# Fitting a nanobody to an NTF2-related export protein

The target, a molluscan NTF2-related export protein: MPPTEDLAAKIDQASEAGEQFAKLYYETFDKKRHMLNKLYLDSATMVWNGNGVSGLESIQKYLEGLPVTEHRMESLDCQPISDKVSGGQFSIIVKTYGTVKYQNRKAKTFHQNFMLTSQNNVWKVVSDSFRFQD

The starting nanobody: QLQLVETGGGLVKPGGSLRLSCVVSGFNFRKQVLAWVRQAPGKELEWVSSISVYTGNTYYEDSVKGRFTISTDNAKNTLYLQMSSLKPEDTAVYYCARIEQFFGDYLYWGQGTQVTVSS

Here is the predicted structure of the unmutated complex.
Amino acid sequence: MPPTEDLAAKIDQASEAGEQFAKLYYETFDKKRHMLNKLYLDSATMVWNGNGVSGLESIQKYLEGLPVTEHRMESLDCQPISDKVSGGQFSIIVKTYGTVKYQNRKAKTFHQNFMLTSQNNVWKVVSDSFRFQD
Amino acid sequence: QLQLVETGGGLVKPGGSLRLSCVVSGFNFRKQVLAWVRQAPGKELEWVSSISVYTGNTYYEDSVKGRFTISTDNAKNTLYLQMSSLKPEDTAVYYCARIEQFFGDYLYWGQGTQVTVSS
Repeated sequence: MPPTEDLAAKIDQASEAGEQFAKLYYETFDKKRHMLNKLYLDSATMVWNGNGVSGLESIQKYLEGLPVTEHRMESLDCQPISDKVSGGQFSIIVKTYGTVKYQNRKAKTFHQNFMLTSQNNVWKVVSDSFRFQD
Repeated sequence: QLQLVETGGGLVKPGGSLRLSCVVSGFNFRKQVLAWVRQAPGKELEWVSSISVYTGNTYYEDSVKGRFTISTDNAKNTLYLQMSSLKPEDTAVYYCARIEQFFGDYLYWGQGTQVTVSS
């Protein structure tokens, strides 16, 4: 049985990692998009505004095809995923809310959900779900 | 400025033990992911072990599991690698390194310390 103090520590760790990840992710997206694929597992999946994309090569191609962006993250929630669900790997959910401005277009509100997992103390995106907010 | 200084290498017989140390300065030690990597003569760098100083989580390359232990002394900003049951194939220059925790790149490493395991 996992102890209660272990859960509290995992909540703190999830919050710290998630905050650092989100800041890095959107900076990389906007300024160094060619490096963005390095944040994903080879087997990662993405749903971008209802469009499913599977595997690192397809995700990279999809994201590099999007126009130049300026993201502004306005809020963030992070939580650990139960070890029972994750198969024993330390995994977290990161939810972001904010706006994105595409070149020559008005800013749009978005929300995005990431599942991250830690492999050898390096965090990688397992799944990614992005949606414009109507 | 970042500094990583390794010590503790030496010559040891097979089956012996060594403890490597790495003193870290120039950034927030407690938020780092740190690693030991090694390079044998004529070979590429090989990741050995890593620790998240913040979480305490440790990971090991398969060939060193059960023989090597990574740890930290947070008060001294020091990373350790306790090596036991040493084998000739462990002969290498050992470096401590900072790992960027999302890209996985080795961002900085020290000068290295030589470990030689031979009869």

The site combines a polar helical face (target D12, Q13, E16), a largely hydrophobic patch (target F21, L24, M35, L39), and a loop leading into a strand (target N120 to K124). Numbering is sequential along each chain, with no antibody scheme. Every substitution is in the binder, and each mutant is built from and compared with the running best. All structures and outcomes here are computed; none comes from a measurement.

## CDR2 and the polar face

Problem: What does Y54→M + T58→H do in CDR2?

Solution: It is expected to enhance affinity and becomes the running best. Flexible methionine keeps tyrosine's contacts with target Q13 and E16 and adds target D12, which also gains a salt bridge from binder R30. Position 58 stays peripheral, though neither substitution is tested alone.

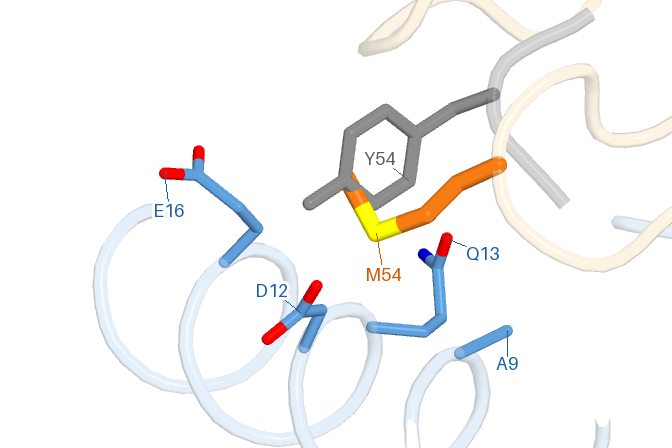
Y54→M beside target D12, Q13 and E16, with the old side chain gray, the new one orange and target residues blue. Only one of the repeated predictions is pictured each time, with dashes for its possible hydrogen bonds; the discussion ignores those that don't recur across predictions.

Problem: How does S52→N + T55→V fare in the same loop?

Solution: The predicted effect is positive, and both are carried forward. Position 52 gives up its hydrogen bond to target Q13, while valine trades target A9 for K10 and F90. A methyl in place of a hydroxyl may suit that aromatic neighbor.

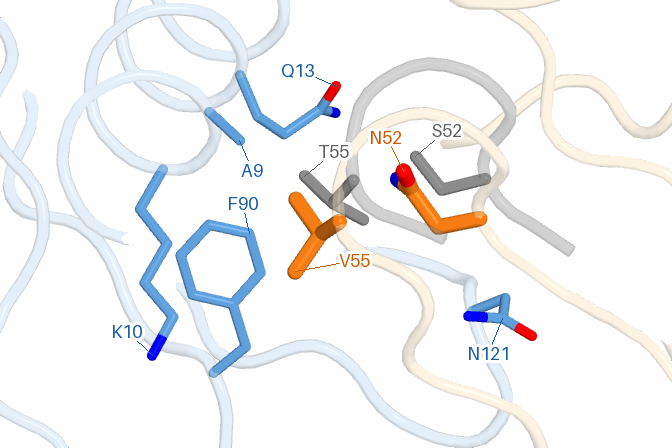
T55→V + S52→N near target K10, Q13, F90 and N121.

## The target loop and hydrophobic patch

Problem: What about K31→N + S50→L + Y59→L + I99→M, spanning all three CDRs?

Solution: This mutant is expected to be a much weaker binder. Position 31 loses its salt bridge to target E16, and the leucines give up hydrogen bonds and packing at target N120 and N121. Binder M99 reaches that loop, apparently without making up for the lost polar contacts.

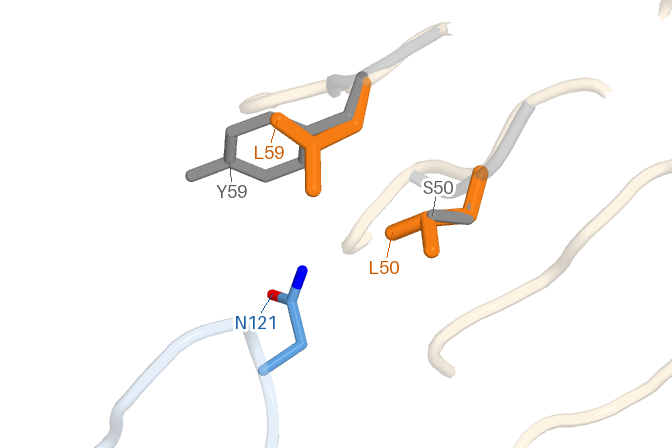
Y59→L + S50→L at target N121, with the old binder laid onto the new pose.

Problem: Where does Y59→G + F102→Y, in CDR2 and CDR3, lead?

Solution: It is expected to reduce affinity. Glycine removes the ring resting against target N120 and N121. Binder Y102 hydrogen-bonds to the backbone of target A17, but burying a hydroxyl there may carry a cost.

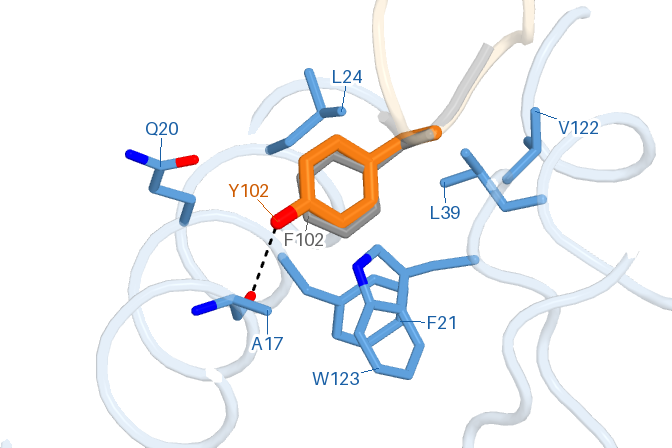
F102→Y among target A17, F21, L24 and W123.

Problem: What follows from Y59→F + G104→A?

Solution: The predicted effect is strongly negative. Phenylalanine preserves tyrosine's packing and alanine meets target V122, while binder R30 loses its salt bridge. Other contacts come and go without clearly explaining so large a drop.

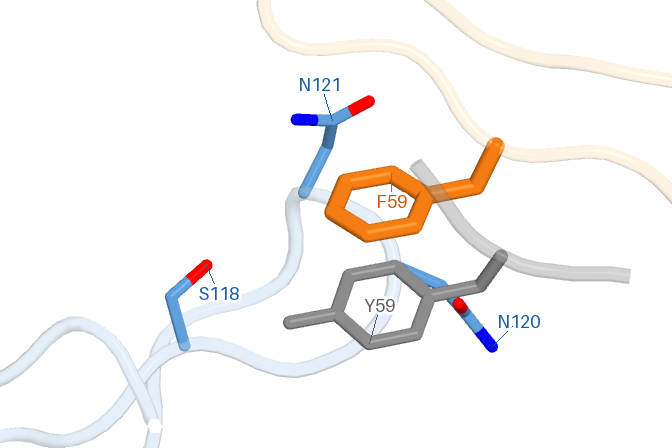
Y59→F beside target S118, N120 and N121.

Problem: How do the new charges of S50→K + F102→D fare?

Solution: The mutant is far inferior by the score and cannot be placed reliably on the target. Aspartate probably suits the hydrophobic patch poorly, and lysine may crowd target N121.

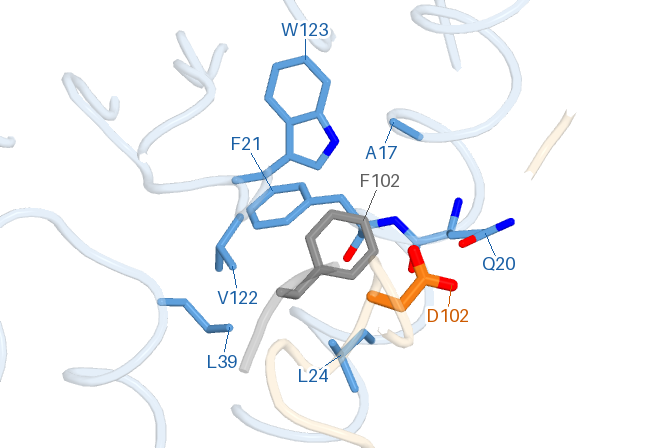
F102→D near target F21, L24 and W123, with the mutant laid onto the earlier pose.

Problem: What does N52→S + N57→I do in CDR2?

Solution: Predicted affinity is essentially unchanged, so the running best stays. Serine recovers its hydrogen bond to target Q13, and isoleucine reaches target F90 while keeping the backbone bond to target N121. Added contacts need not mean a gain.

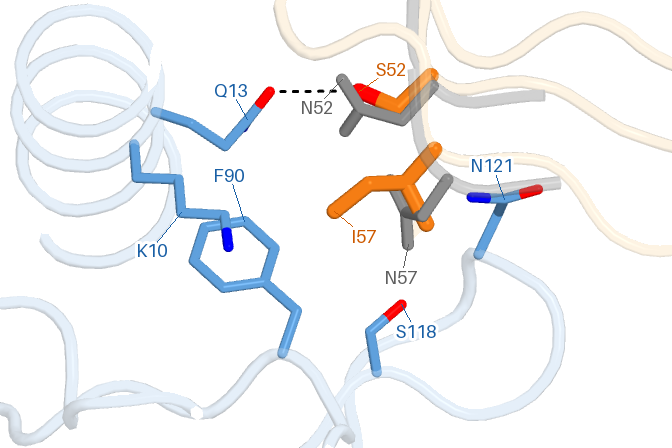
N57→I + N52→S near target Q13, F90 and N121.

Problem: And S50→R + N52→S + F102→W + F103→Y?

Solution: This set is expected to reduce affinity sharply. Tryptophan adds target L116, but binder Y103 leaves target L24 and M35, and binder positions 50, 51 and 57 lose hydrogen bonds to target N121. The added bulk may unseat the loops.

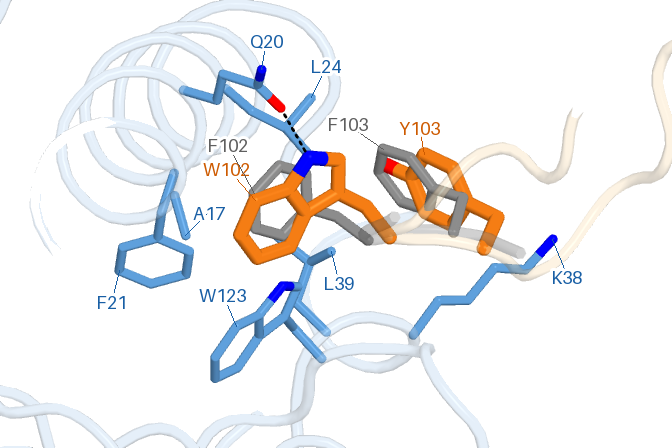
F102→W + F103→Y among target F21, L24, K38, L39 and W123.

Problem: What comes of G56→S + N57→I + H58→T + Y106→I, in CDR2 and CDR3?

Solution: The mutant is expected to be a stronger binder and becomes the running best. Binder I57 again meets target F90, and binder F102 regains a backbone hydrogen bond to target K124. Both also appeared in the earlier, neutral I57 mutant, and the other substituted positions make little or no contact, so the cause is unclear.

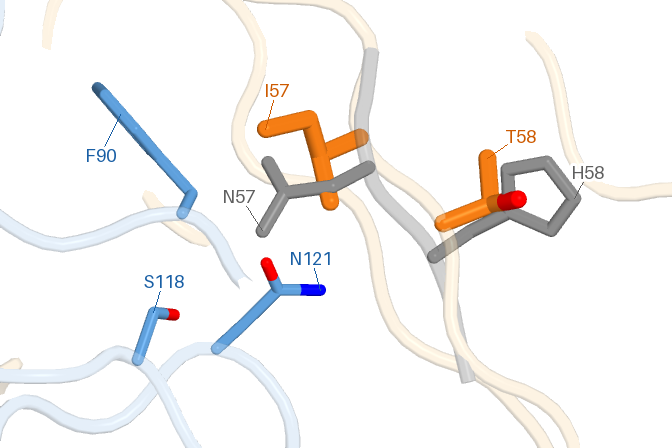
N57→I + H58→T beside target F90, S118 and N121.

## CDR3 and its neighbors

Problem: How does I57→P + E100→Y + F103→L + G104→R compare?

Solution: It is far inferior by the score. Proline loses target F90, and leucine retains target K38 but loses L24, M35 and L39. Binder Y100 stays marginal while R104 meets target V122. Reduced hydrophobic coverage is a plausible cause.

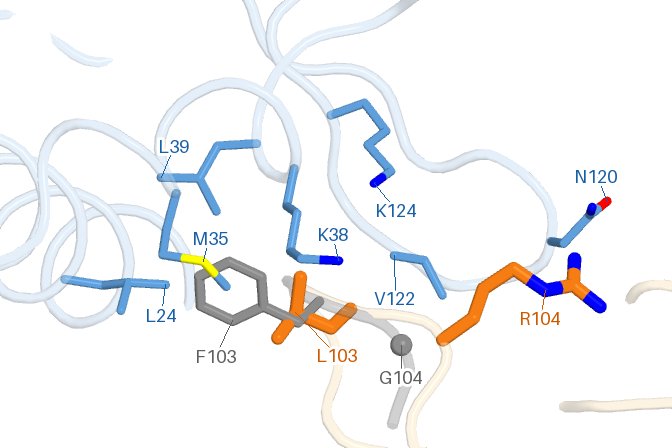
F103→L + G104→R near target L24, M35, K38, L39 and V122.

Problem: What happens with V33→A + M54→Y + I106→P + L107→Y?

Solution: A much weaker binder is expected. Alanine scarcely reaches target N121, and binder Y54 hydrogen-bonds to target D12 as the salt bridge from binder R30 disappears. Hydrogen bonds to target W123 and K124 also go, perhaps because proline reshapes CDR3.

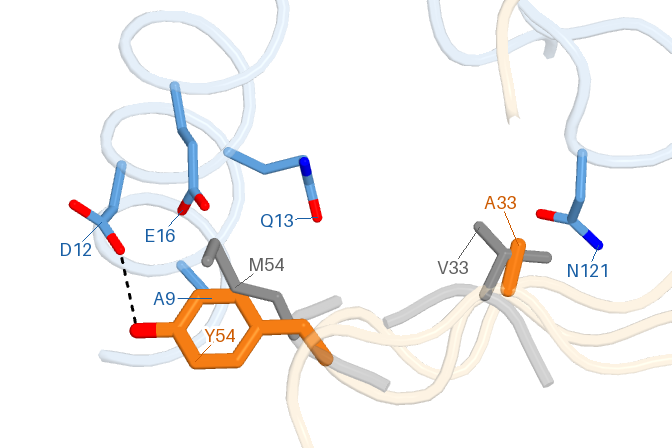
M54→Y + V33→A near target A9, D12 and N121.

Problem: What about V33→L + Q101→Y, in CDR1 and CDR3?

Solution: The predicted effect is neutral, and neither is kept. Leucine touches target N121 as valine did. Tyrosine hydrogen-bonds to target Q13 and lies against target Q20 and W123, with its backbone pairing intact.

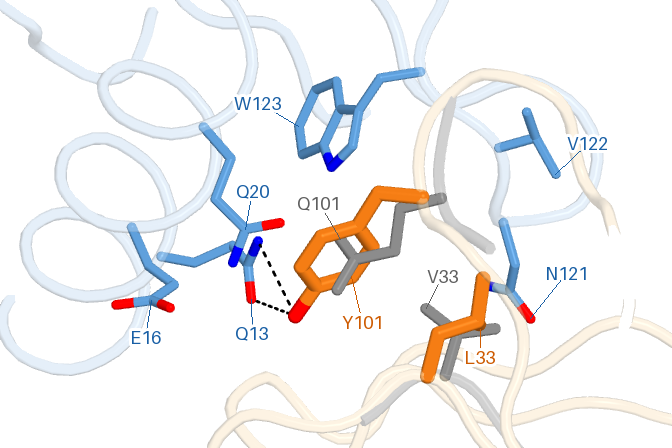
Q101→Y + V33→L beside target Q13, Q20, N121 and W123.

Problem: How does N28→P + Q101→P fare?

Solution: It is about level by the score, leaving the running best in place. Position 28 makes no lasting contact. Proline retains the backbone-to-backbone bond with target W123, suggesting that the main chain matters most at binder position 101.

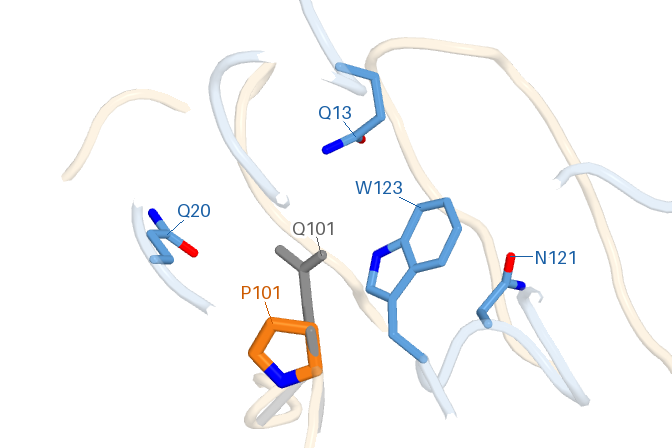
Q101→P near target Q20 and W123.

Problem: What does I51→V + F102→M + F103→W + G104→R bring?

Solution: It is expected to reduce affinity greatly. Methionine keeps phenylalanine's neighbors but loses the backbone bond to target K124. Valine bonds through its backbone to target N121, tryptophan adds target T28, and arginine meets target V122. These contacts explain little; a poorer shape match is possible.

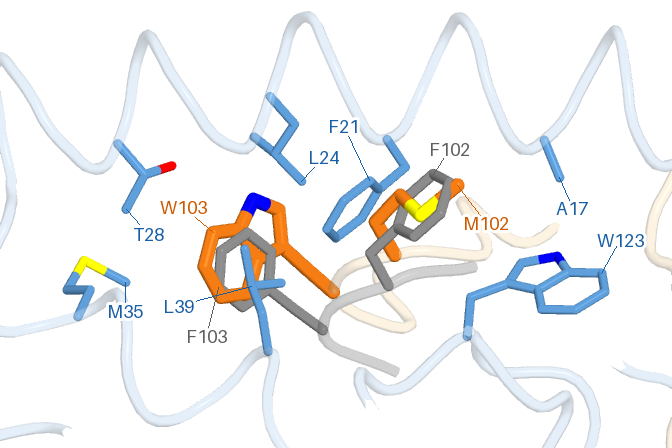
F102→M + F103→W among target F21, L24, T28, M35 and W123.

Problem: And S50→H + F102→V?

Solution: The predicted effect is strongly negative, and no dependable binding geometry emerges. Valine is hydrophobic but may be too short to replace the ring, while histidine may crowd the target loop.

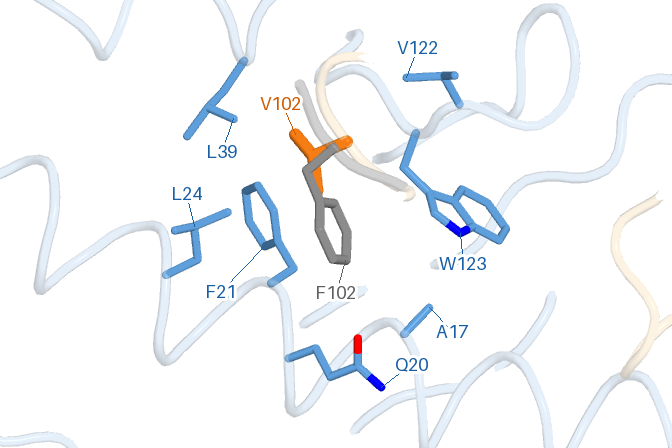
F102→V near target F21, L24 and W123, with the mutant overlaid on the earlier pose.

Problem: Where does V55→N + F102→D lead?

Solution: This is expected to be a far weaker binder, and its placement is uncertain. Both substitutions put polar groups where nonpolar ones met the target, probably costing hydrophobic burial.

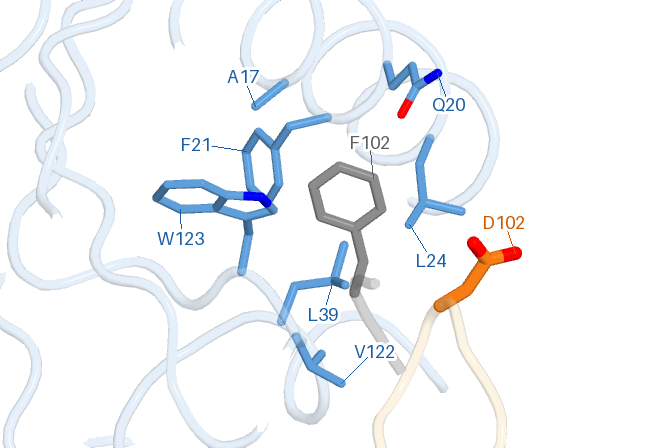
F102→D with target A17, F21, L24 and W123.

## The polar rim

Problem: What do the arginines of Y59→R + G104→R do?

Solution: They are expected to reduce affinity. Binder R59 hydrogen-bonds to target N120 and binder R104 meets target V122, but the backbone bond to target K124 is lost, as in every R104 mutant. Glycine may give CDR3 room it needs.

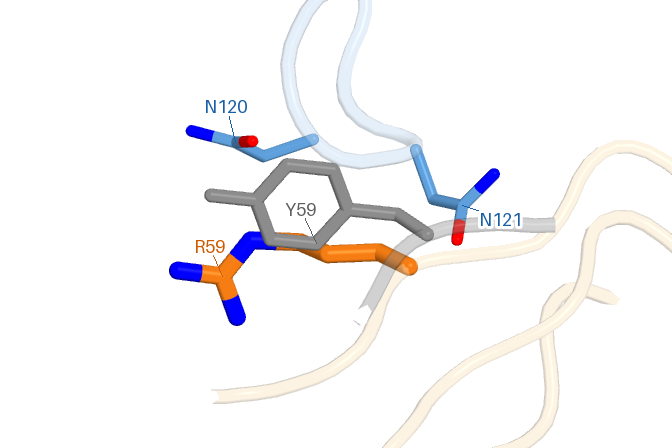
Y59→R beside target N120 and N121.

Problem: How does N28→T + M54→R compare?

Solution: It is inferior by the score. Position 28 stays out of contact. Arginine forms a salt bridge with target E16, but binder R30 and K31 lose theirs, suggesting competition among neighboring positive charges.

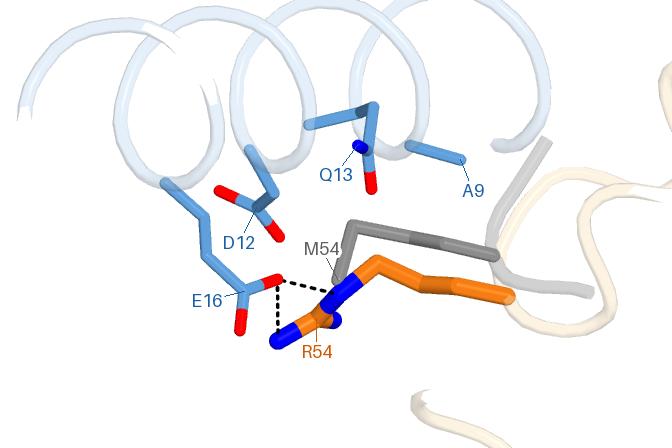
M54→R near target D12, Q13 and E16.

## The whole interface

The overall best carries S52→N + Y54→M + T55→V + G56→S + N57→I + Y106→I. Its interface is modelled with confidence, and it is expected to be a much stronger binder than the start.

Its sequence: QLQLVETGGGLVKPGGSLRLSCVVSGFNFRKQVLAWVRQAPGKELEWVSSINVMVSITYYEDSVKGRFTISTDNAKNTLYLQMSSLKPEDTAVYYCARIEQFFGDILYWGQGTQVTVSS

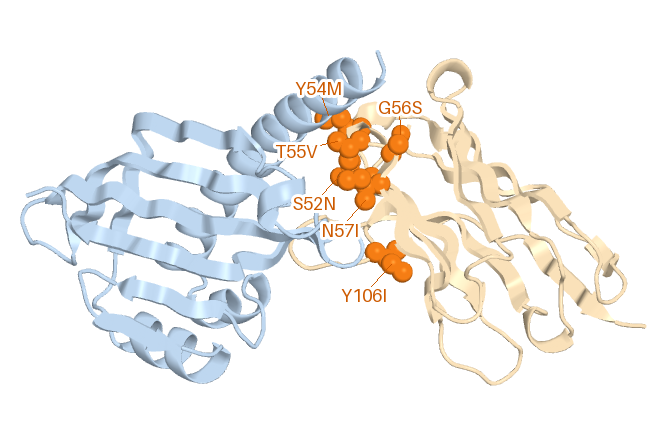
The final complex, with the target pale blue, the binder pale orange and side chains that differ from the start as orange spheres.

The predictions favor phenylalanine at binder positions 102 and 103, covering target F21, L24, M35, L39 and W123. They favor small, polar S50 and the ring of Y59 against the target's N120–N121 loop, and nonpolar M54, V55 and I57 along the target's helical face and F90. Binder R30 and K31 supply positive charges for target D12 and E16, while position 101 accepts varied side chains that preserve its backbone pairing.

Because substitutions always come in groups, individual blame remains an inference. Still, the predictions disfavor replacing either CDR3 phenylalanine, especially putting aspartate or valine at 102, adding bulk at binder positions 50 or 104, and placing a competing positive charge at 54.